Researcher: The target is a nucleotidyltransferase from Sphingomonas, possibly a single domain of it.

Its sequence: MLTSDLRETLVMTVDAMRDAQDPWWVISSAAVALHGVTPIEVGDVDVLMSVVDARRLMDRLGVVPIEDGASPMFRSMLFGRWETPPLVVEIMAGV

The starting nanobody, numbered sequentially rather than by an antibody scheme: QVQLVESGGGLVQAGGSLRLSCAASGFTDGIKTMRWYRQAPGKEREWVAAIEVPSGTIYYADSVKGRFTISRDNAKNTVYLQMNSLKPEDTAVYYCNVLVALPGRRSENYWGQGTQVTVSA

Predicted structure:
């Protein structure tokens, strides 16, 4: 069942992705935790997207990106937190 | 030294209007977002509206869209909530919230003490 905060946050997220050129997904906090960036609060909205789209989005939103080299199979991991919505939107790229 | 002071709450009949103000003092810069929340008795605090300070982008909860208007006076670091067509279910303590960027990619929320809005049938 979607809470009001989750619904409002998802609406804002969809709008924010209007310029995305590549596929993107809302994913669970468990999937994000596999990349070892930070703990994810219950009730966050987690988004996986391309590095190019993520840089453009974070620049537009004023979110400071965090880059992390995760493994030999990934060149870099890009992570950011958009805290304007009722729930935090966590952005991850470079899987 | 840092303070948020809400004002403008009160008792109003259904269909009426109120304008809330939140004066933010002691902030030099780093404000990212100014928001309004509300909490009715026995319920969790819920988000109402937000304005992103650098961009001016505005967001509303569905329950208030079209009835409430958030605005900001940049010169005074004051945010307003114009509440029109008030309903009894809008009865709550309304809180101002400010999100501030801190060094090290951290941020911090600051909250006011709240102002009571009561809408009678």
């Amino acid at each position: 069942m979607l809470t009001s905060d989750l619904r409002e946050t998802l609406v804002m997220t969809v709008d924010a992705m209007r310029d995305a050129q590549d596929p993107w997904w809302v994913i669970s906090s468990a999937a994000v935790a596999l990349h070892g960036v930070t703990p994810i609060e219950v009730g966050d909205v987690d988004v996986l997207m391309s590095v190019v789209d993520a840089r453009r989005l974070m620049d537009r939103l004023g979110v400071v990106p965090i880059e992390d080299g995760a493994s030999p199979m990934f060149r870099s991991m890009l992570f950011g937190r958009w805290e304007t919505p009722p729930l935090v939107v966590e952005i991850m790229a470079g899987v | 030294q840092v303070q948020l002071v809400e004002s403008g709450g009160g008792l109003v009949q259904a269909g009426g209007s109120l304008r809330l103000s939140c004066a933010a003092s002691g902030f030099t810069d780093g404000i990212k977002t100014m928001r309004w929340y509300r909490q009715a008795p026995g319920k969790e605090r819920e988000w109402v509206a937000a304005i992103e300070v650098p961009s001016g982008t505005i967001y509303y909860a569905d329950s208030v869209k079209g009835r409430f208007t958030i605005s900001r006076d940049n010169a005074k670091n004051t945010v307003y909530l114009q509440m029109n067509s008030l309903k009894p279910e809008d009865t709550a303590v309304y809180y101002c919230n400010v999100l501030v960027a801190l060094p090290g990619r951290r941020s911090e929320n600051y909250w006011g003490q709240g102002t009571q809005v009561t809408v009678s049938a």

Where does it sit?

Modeller: Mainly against the target's W82 and the loop from E83 to P86, reaching helix residues E8 and M12 and loop residue V64. All structures and binding outcomes here are computed predictions, not measurements. Each variant is compared with the reference, the best design so far. Mutated residues are always the binder's, and the partners they touch are the target's.

Researcher: S55 and T57 in CDR2 make no steady contact. Would S55N with T57G be a gain or a loss?

Modeller: A predicted gain, making this the reference. N55 hydrogen-bonds to the backbone of R60 and L61, while G57 makes no steady contact. Asparagine's longer reach may explain it, though glycine could also contribute.

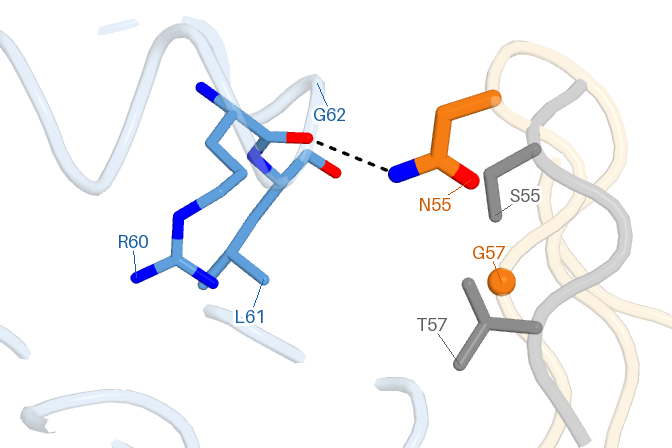
S55N and T57G near target R60, L61 and G62, with old side chains gray, new ones orange and target residues blue. Each close-up shows one of several predicted models, with close polar atoms joined by dashes; only those that persist from model to model count as bonds in the text.

Researcher: R35 in CDR1 hydrogen-bonds to E83's backbone, and S107 in CDR3 also bonds to E83. Are R35N and S107R harmful or helpful?

Modeller: Very harmful, apparently: no reliable complex is predicted. Asparagine may be too short at 35, and arginine too bulky at 107.

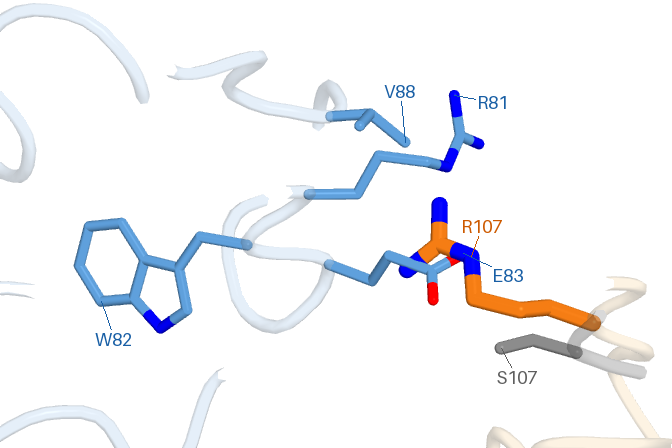
S107R overlaid on the reference pose, near target R81, W82, E83 and V88.

Researcher: Evaluate R35T, N55V and S107G, at the two E83 partners and the residue bonding to R60 and L61.

Modeller: Predicted affinity drops sharply, and the binder's placement becomes uncertain. Valine and glycine lack side-chain hydrogen bonds, and threonine lacks arginine's reach, so three links are probably lost together.

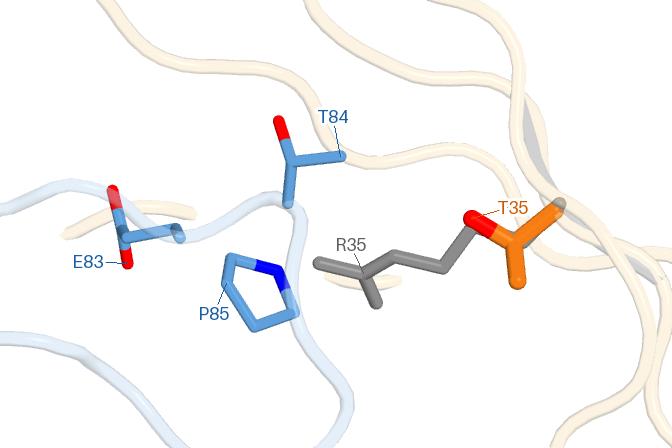
R35T overlaid on the reference pose, near target E83, T84 and P85.

Researcher: In CDR3, L99 rests against E83 and P103 has no steady partner. If we make L99I and P103R, do we lose affinity?

Modeller: No, we are predicted to gain it, and both carry forward. I99 still meets E83, and R103 has no steady partner. Elsewhere, R35 adds a bond to P85's backbone, while framework W47 bonds to T84's backbone and leans on P85. The binder may sit more snugly against the loop.

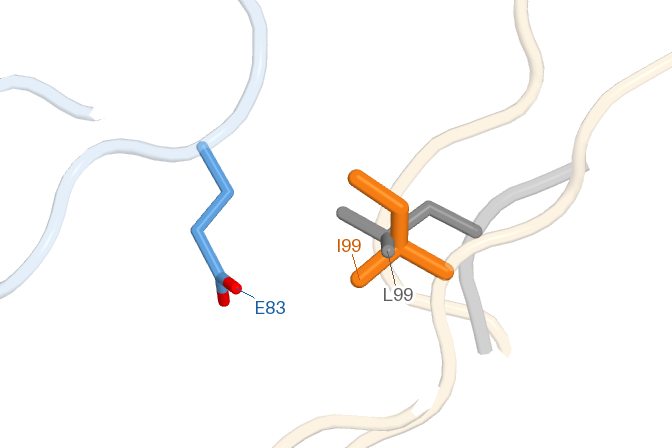
L99I beside target E83.

Researcher: T33 in CDR1 lies against T84, and R105 in CDR3 against I66. Would T33M with R105Y be a gain or a loss?

Modeller: A large predicted loss, with no dependable pose. Methionine may crowd T84, but the tyrosine's share is unknown.

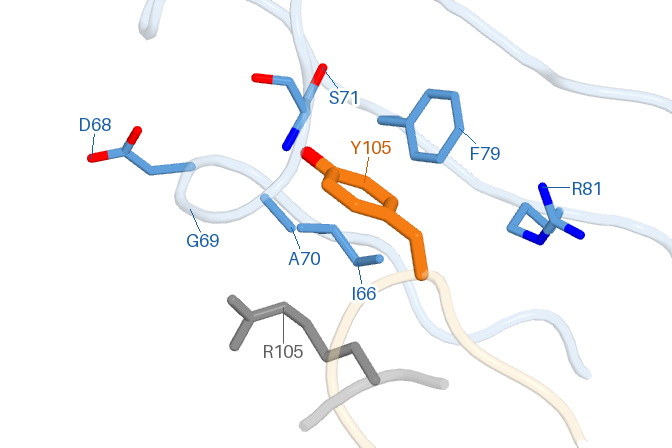
R105Y overlaid on the reference pose, near target I66, F79 and R81.

Researcher: In CDR2, A50 grazes T84, and Y59 covers M12, W82 and T84. Are A50S and Y59R harmful or helpful?

Modeller: Strongly harmful in the prediction, which finds no convincing complex. A flexible, charged arginine probably replaces an aromatic ring poorly on this largely hydrophobic patch.

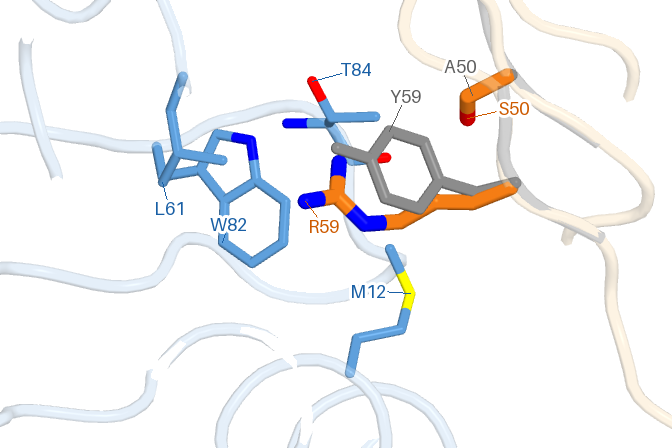
Y59R and A50S overlaid on the reference pose, near target M12, L61, W82 and T84.

Researcher: Evaluate T33I and S107N, where the reference touches T84 and bonds to E83, respectively.

Modeller: Expected affinity decreases greatly, and no trustworthy pose emerges. Both side chains grow, perhaps beyond the room available beside the loop.

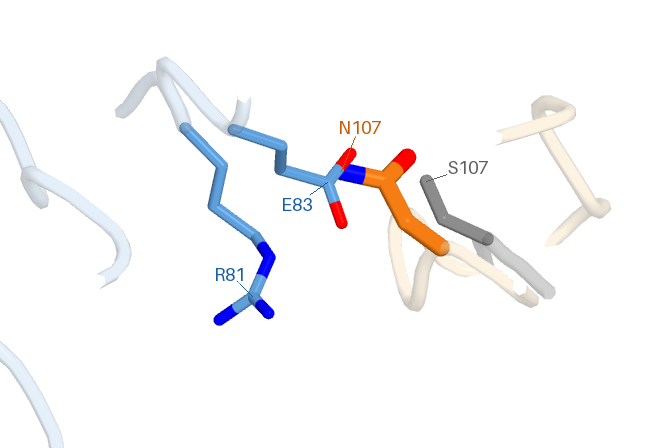
S107N overlaid on the reference pose, near target R81 and E83.

Researcher: T33 touches T84, E52 in CDR2 hydrogen-bonds to W82 and T84, and Y59 covers the M12 patch. With T33K, E52N and Y59D, do we lose affinity?

Modeller: Yes, predicted affinity falls steeply, with no settled placement. Two charges arrive at packing positions and a hydrogen-bonding side chain shortens; any of these could be responsible.

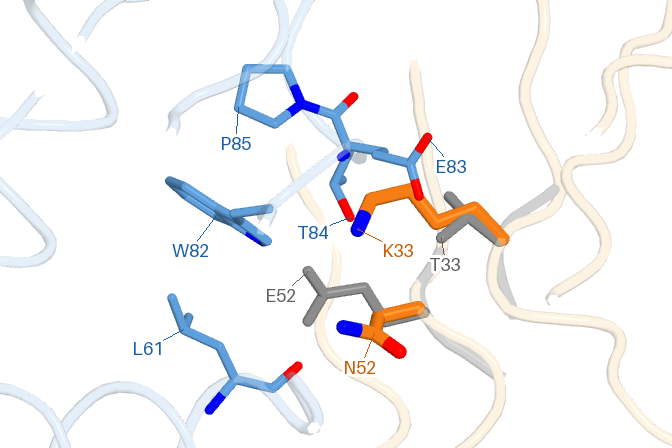
T33K and E52N overlaid on the reference pose, near target W82, E83 and T84.

Researcher: R35 bonds to the backbone of E83 and P85, and Y59 meets M12, W82 and T84. Would R35P with Y59L be a gain or a loss?

Modeller: A heavy computed loss, leaving the pose unresolved. Proline cannot donate hydrogen bonds and may distort the binder's strand, while leucine lacks the ring's broad face.

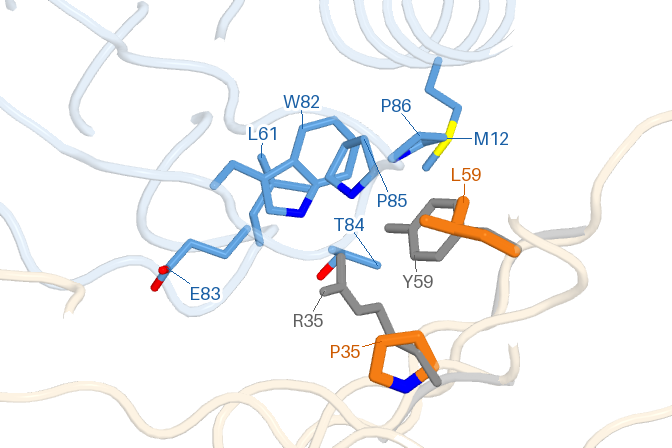
Y59L and R35P overlaid on the reference pose, near target M12, W82, E83 and P85.

Researcher: A101, R106 and N109 in CDR3 have no steady contacts. Are A101Y, R106P and N109Y harmful or helpful?

Modeller: Helpful, the prediction suggests, and this becomes the reference. Y101 settles against V64 and Y109 hydrogen-bonds to E83. P106 has no steady partner, and R105 leaves I66. The tyrosines plausibly bridge gaps that shorter residues could not, though proline may also shape the loop.

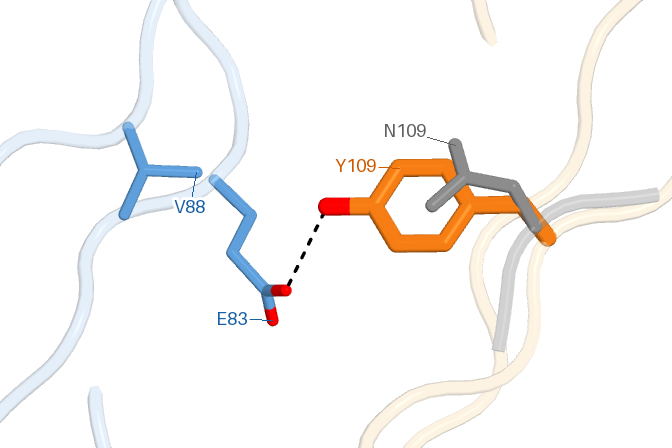
N109Y near target E83 and V88.

Researcher: Evaluate G30P, P54A and L102R, one in each CDR and none steadily touching the target.

Modeller: No discernible effect on predicted affinity, so the reference stays. The new residues also stay clear, which probably explains the tolerance, although Y109 adds packing against E83.

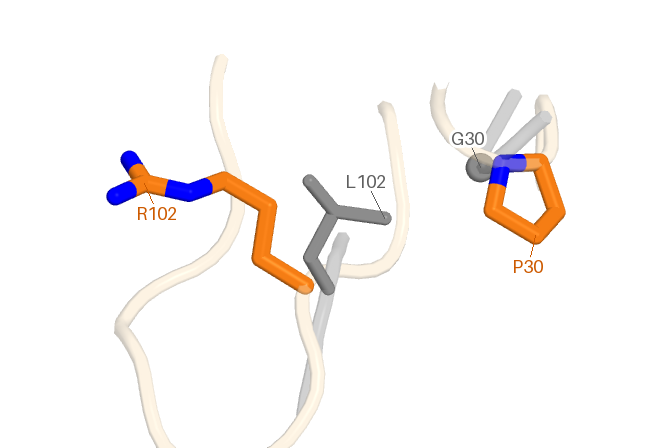
G30P and L102R, with no target residue close enough to draw.

Researcher: R35 now bonds to the backbone of E83, T84 and P85, and S107 still bonds to E83. With R35S and S107P, do we lose affinity?

Modeller: Yes, expected affinity plunges, and no credible pose remains. Serine probably cannot span the distance to the loop, and proline removes the hydroxyl at 107.

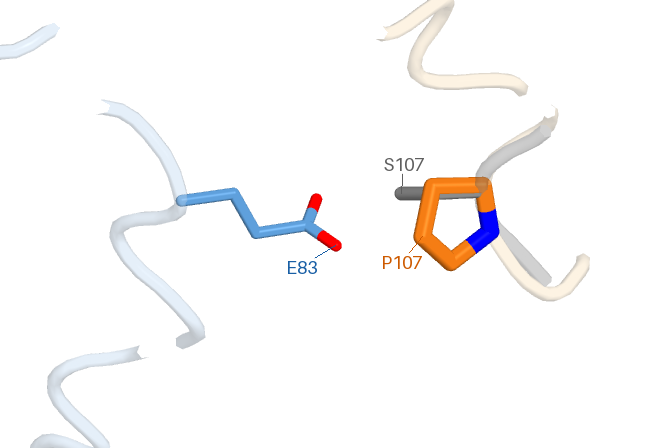
S107P overlaid on the reference pose, beside target E83.

Researcher: I99 contacts E83, and Y101 contacts V64. Would I99L with Y101F be a gain or a loss?

Modeller: A large predicted loss, although both contacts persist. K32 gains a bond to G62's backbone and T33 one to T84, but R35 and W47 lose their bonds to T84's backbone, and W47 leaves P85. That undoes W47's gains from the L99I variant, hinting that isoleucine's branching helps seat the binder. Y101F could matter too.

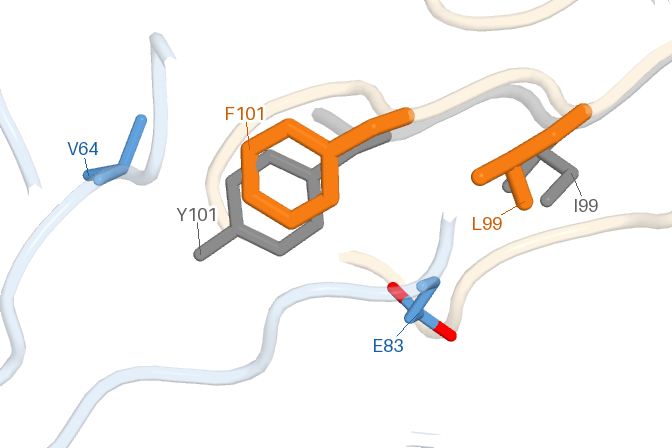
I99L and Y101F near target V64 and E83.

Researcher: K32 in CDR1 brushes G62, V63, V64 and R81, T33 rests on T84, and R105 has no steady partner. Are K32I, T33I and R105H harmful or helpful?

Modeller: Very harmful, as modelled. I32 grazes E83, I33 presses on E83 and T84, and H105 stays free. The same R35 and W47 contacts disappear, so extra bulk at 33 may displace the loop.

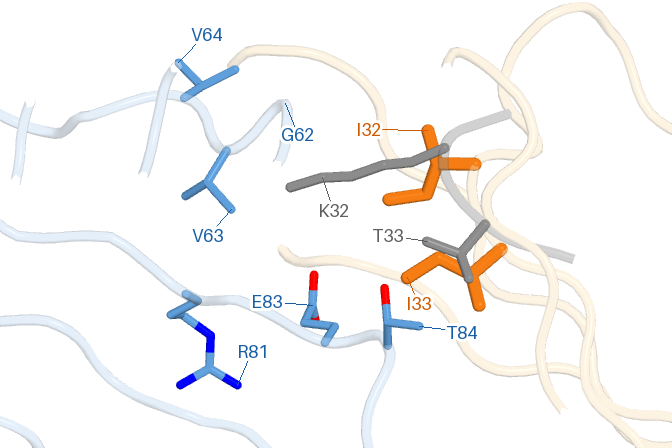
T33I and K32I near target G62, V63, V64, R81, E83 and T84.

Researcher: Evaluate K32T and R103P, given K32's light contacts and R103's lack of steady ones.

Modeller: Predicted affinity is about the same, and the reference stands. T32 has no steady contact, and P103 just brushes V64. Neither positive charge seems essential, which points to L99I as the likelier source of the gain it shared with P103R.

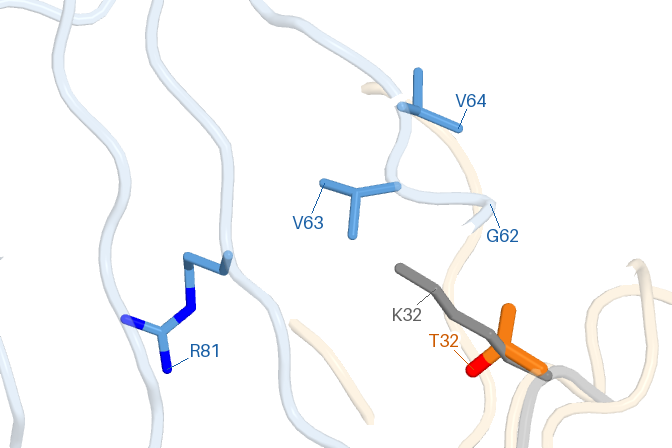
K32T near target G62, V63, V64 and R81.

Researcher: Y59 covers M12, W82 and T84, and Y101 meets V64. With Y59W and Y101E, do we lose affinity?

Modeller: Yes, computed affinity falls, though less drastically than in the other losses. W59 keeps those partners and adds D15, while E101 only skims G62 and V64. An aromatic ring may preserve the patch at 59, whereas glutamate probably suits hydrophobic V64 poorly.

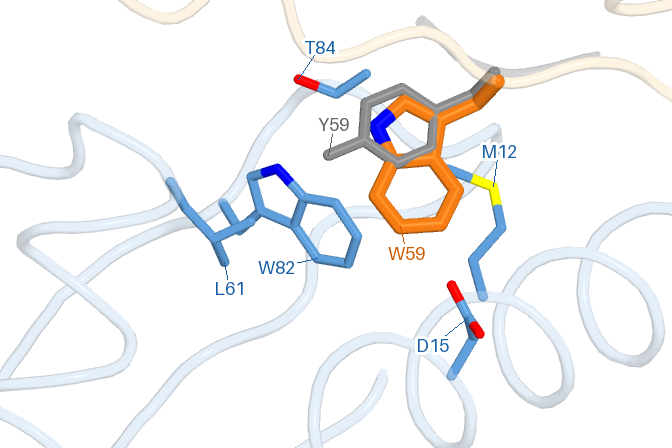
Y59W near target M12, D15, L61, W82 and T84.

Researcher: Would T33S with Y101W, at the T84 and V64 contacts, be a gain or a loss?

Modeller: A large predicted loss. Both new residues keep those partners, yet W47 loses its hold on T84 and P85. A subtle shift in seating is possible, but the contacts don't reveal which mutation causes it.

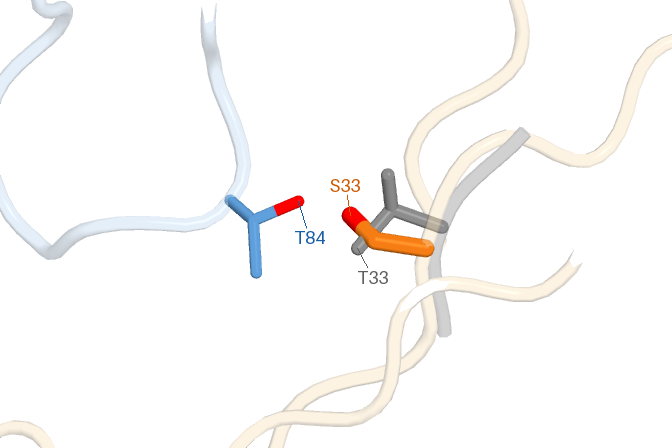
T33S beside target T84.

Researcher: N55 bonds to R60's backbone, and Y109 to E83. Are N55Y and Y109R harmful or helpful?

Modeller: Very harmful, by prediction. R109 forms a salt bridge with E83 and T33 gains a bond to T84, but Y55 has no steady contact and W47 again releases T84 and P85. The new charge pair seems unable to repay those losses.

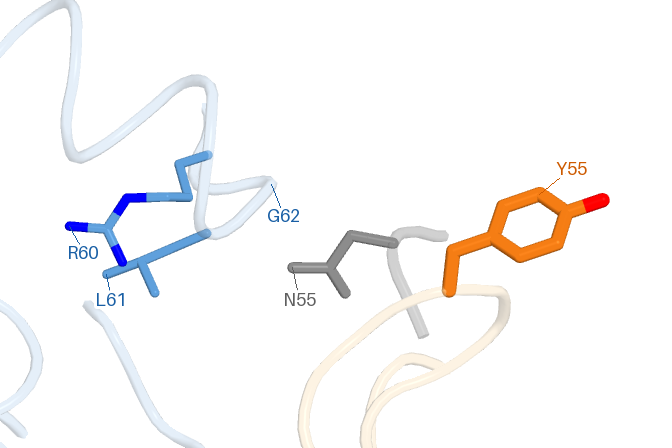
N55Y near target R60, L61 and G62.

Researcher: Evaluate R35I and S107T, replacing the link to the E83–P85 backbone and a bond to E83.

Modeller: Predicted affinity decreases sharply, with no reliable pose. Threonine retains a hydroxyl, but isoleucine cannot replace arginine's hydrogen bonds, making R35I the likelier cause, though it isn't isolated.

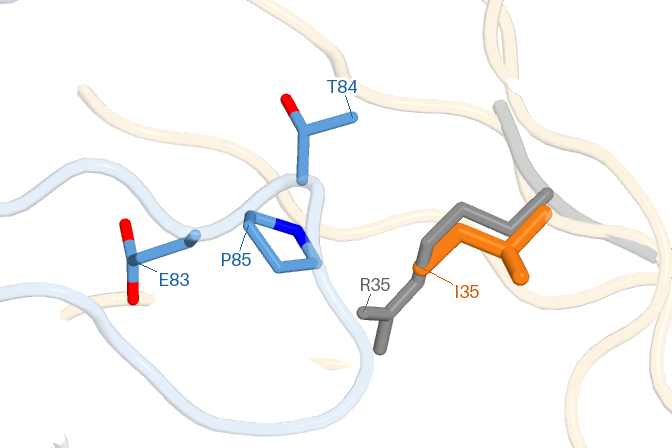
R35I overlaid on the reference pose, near target E83, T84 and P85.

Researcher: Which design is best overall?

Modeller: The one carrying S55N, T57G, L99I, P103R, A101Y, R106P and N109Y. It is predicted to bind far better than the start, with a confidently modelled interface.

Its sequence: QVQLVESGGGLVQAGGSLRLSCAASGFTDGIKTMRWYRQAPGKEREWVAAIEVPNGGIYYADSVKGRFTISRDNAKNTVYLQMNSLKPEDTAVYYCNVIVYLRGRPSEYYWGQGTQVTVSA

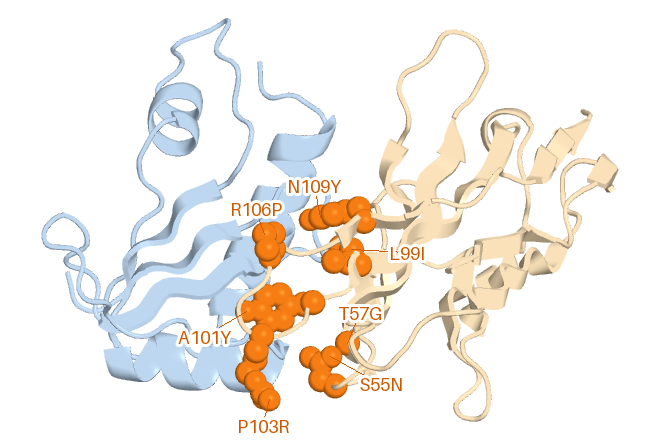
The final complex, with the target pale blue, the binder pale orange and side chains that differ from the start as orange spheres.

Researcher: What does this target want from a binder?

Modeller: The predictions favor a close grip on its E83–P86 loop. In the binder, that means a long hydrogen-bond donor, R35, for the backbone, W47 against P85 and P86, and compact T33 against T84. Around E83 they favor branched I99 and the hydroxyl-bearing S107 and Y109. E52 bonds to W82 and T84, aromatic Y59 covers M12 and W82, N55 reaches R60's backbone, and Y101 covers V64.

They argue against shortening R35, replacing S107, resizing T33, putting charges at 59 or 101, and trading W47's loop contacts for new ones elsewhere. Binder positions 30, 32, 54, 102 and 103 look more forgiving. Since every variant combines mutations, these single-residue preferences remain inferences.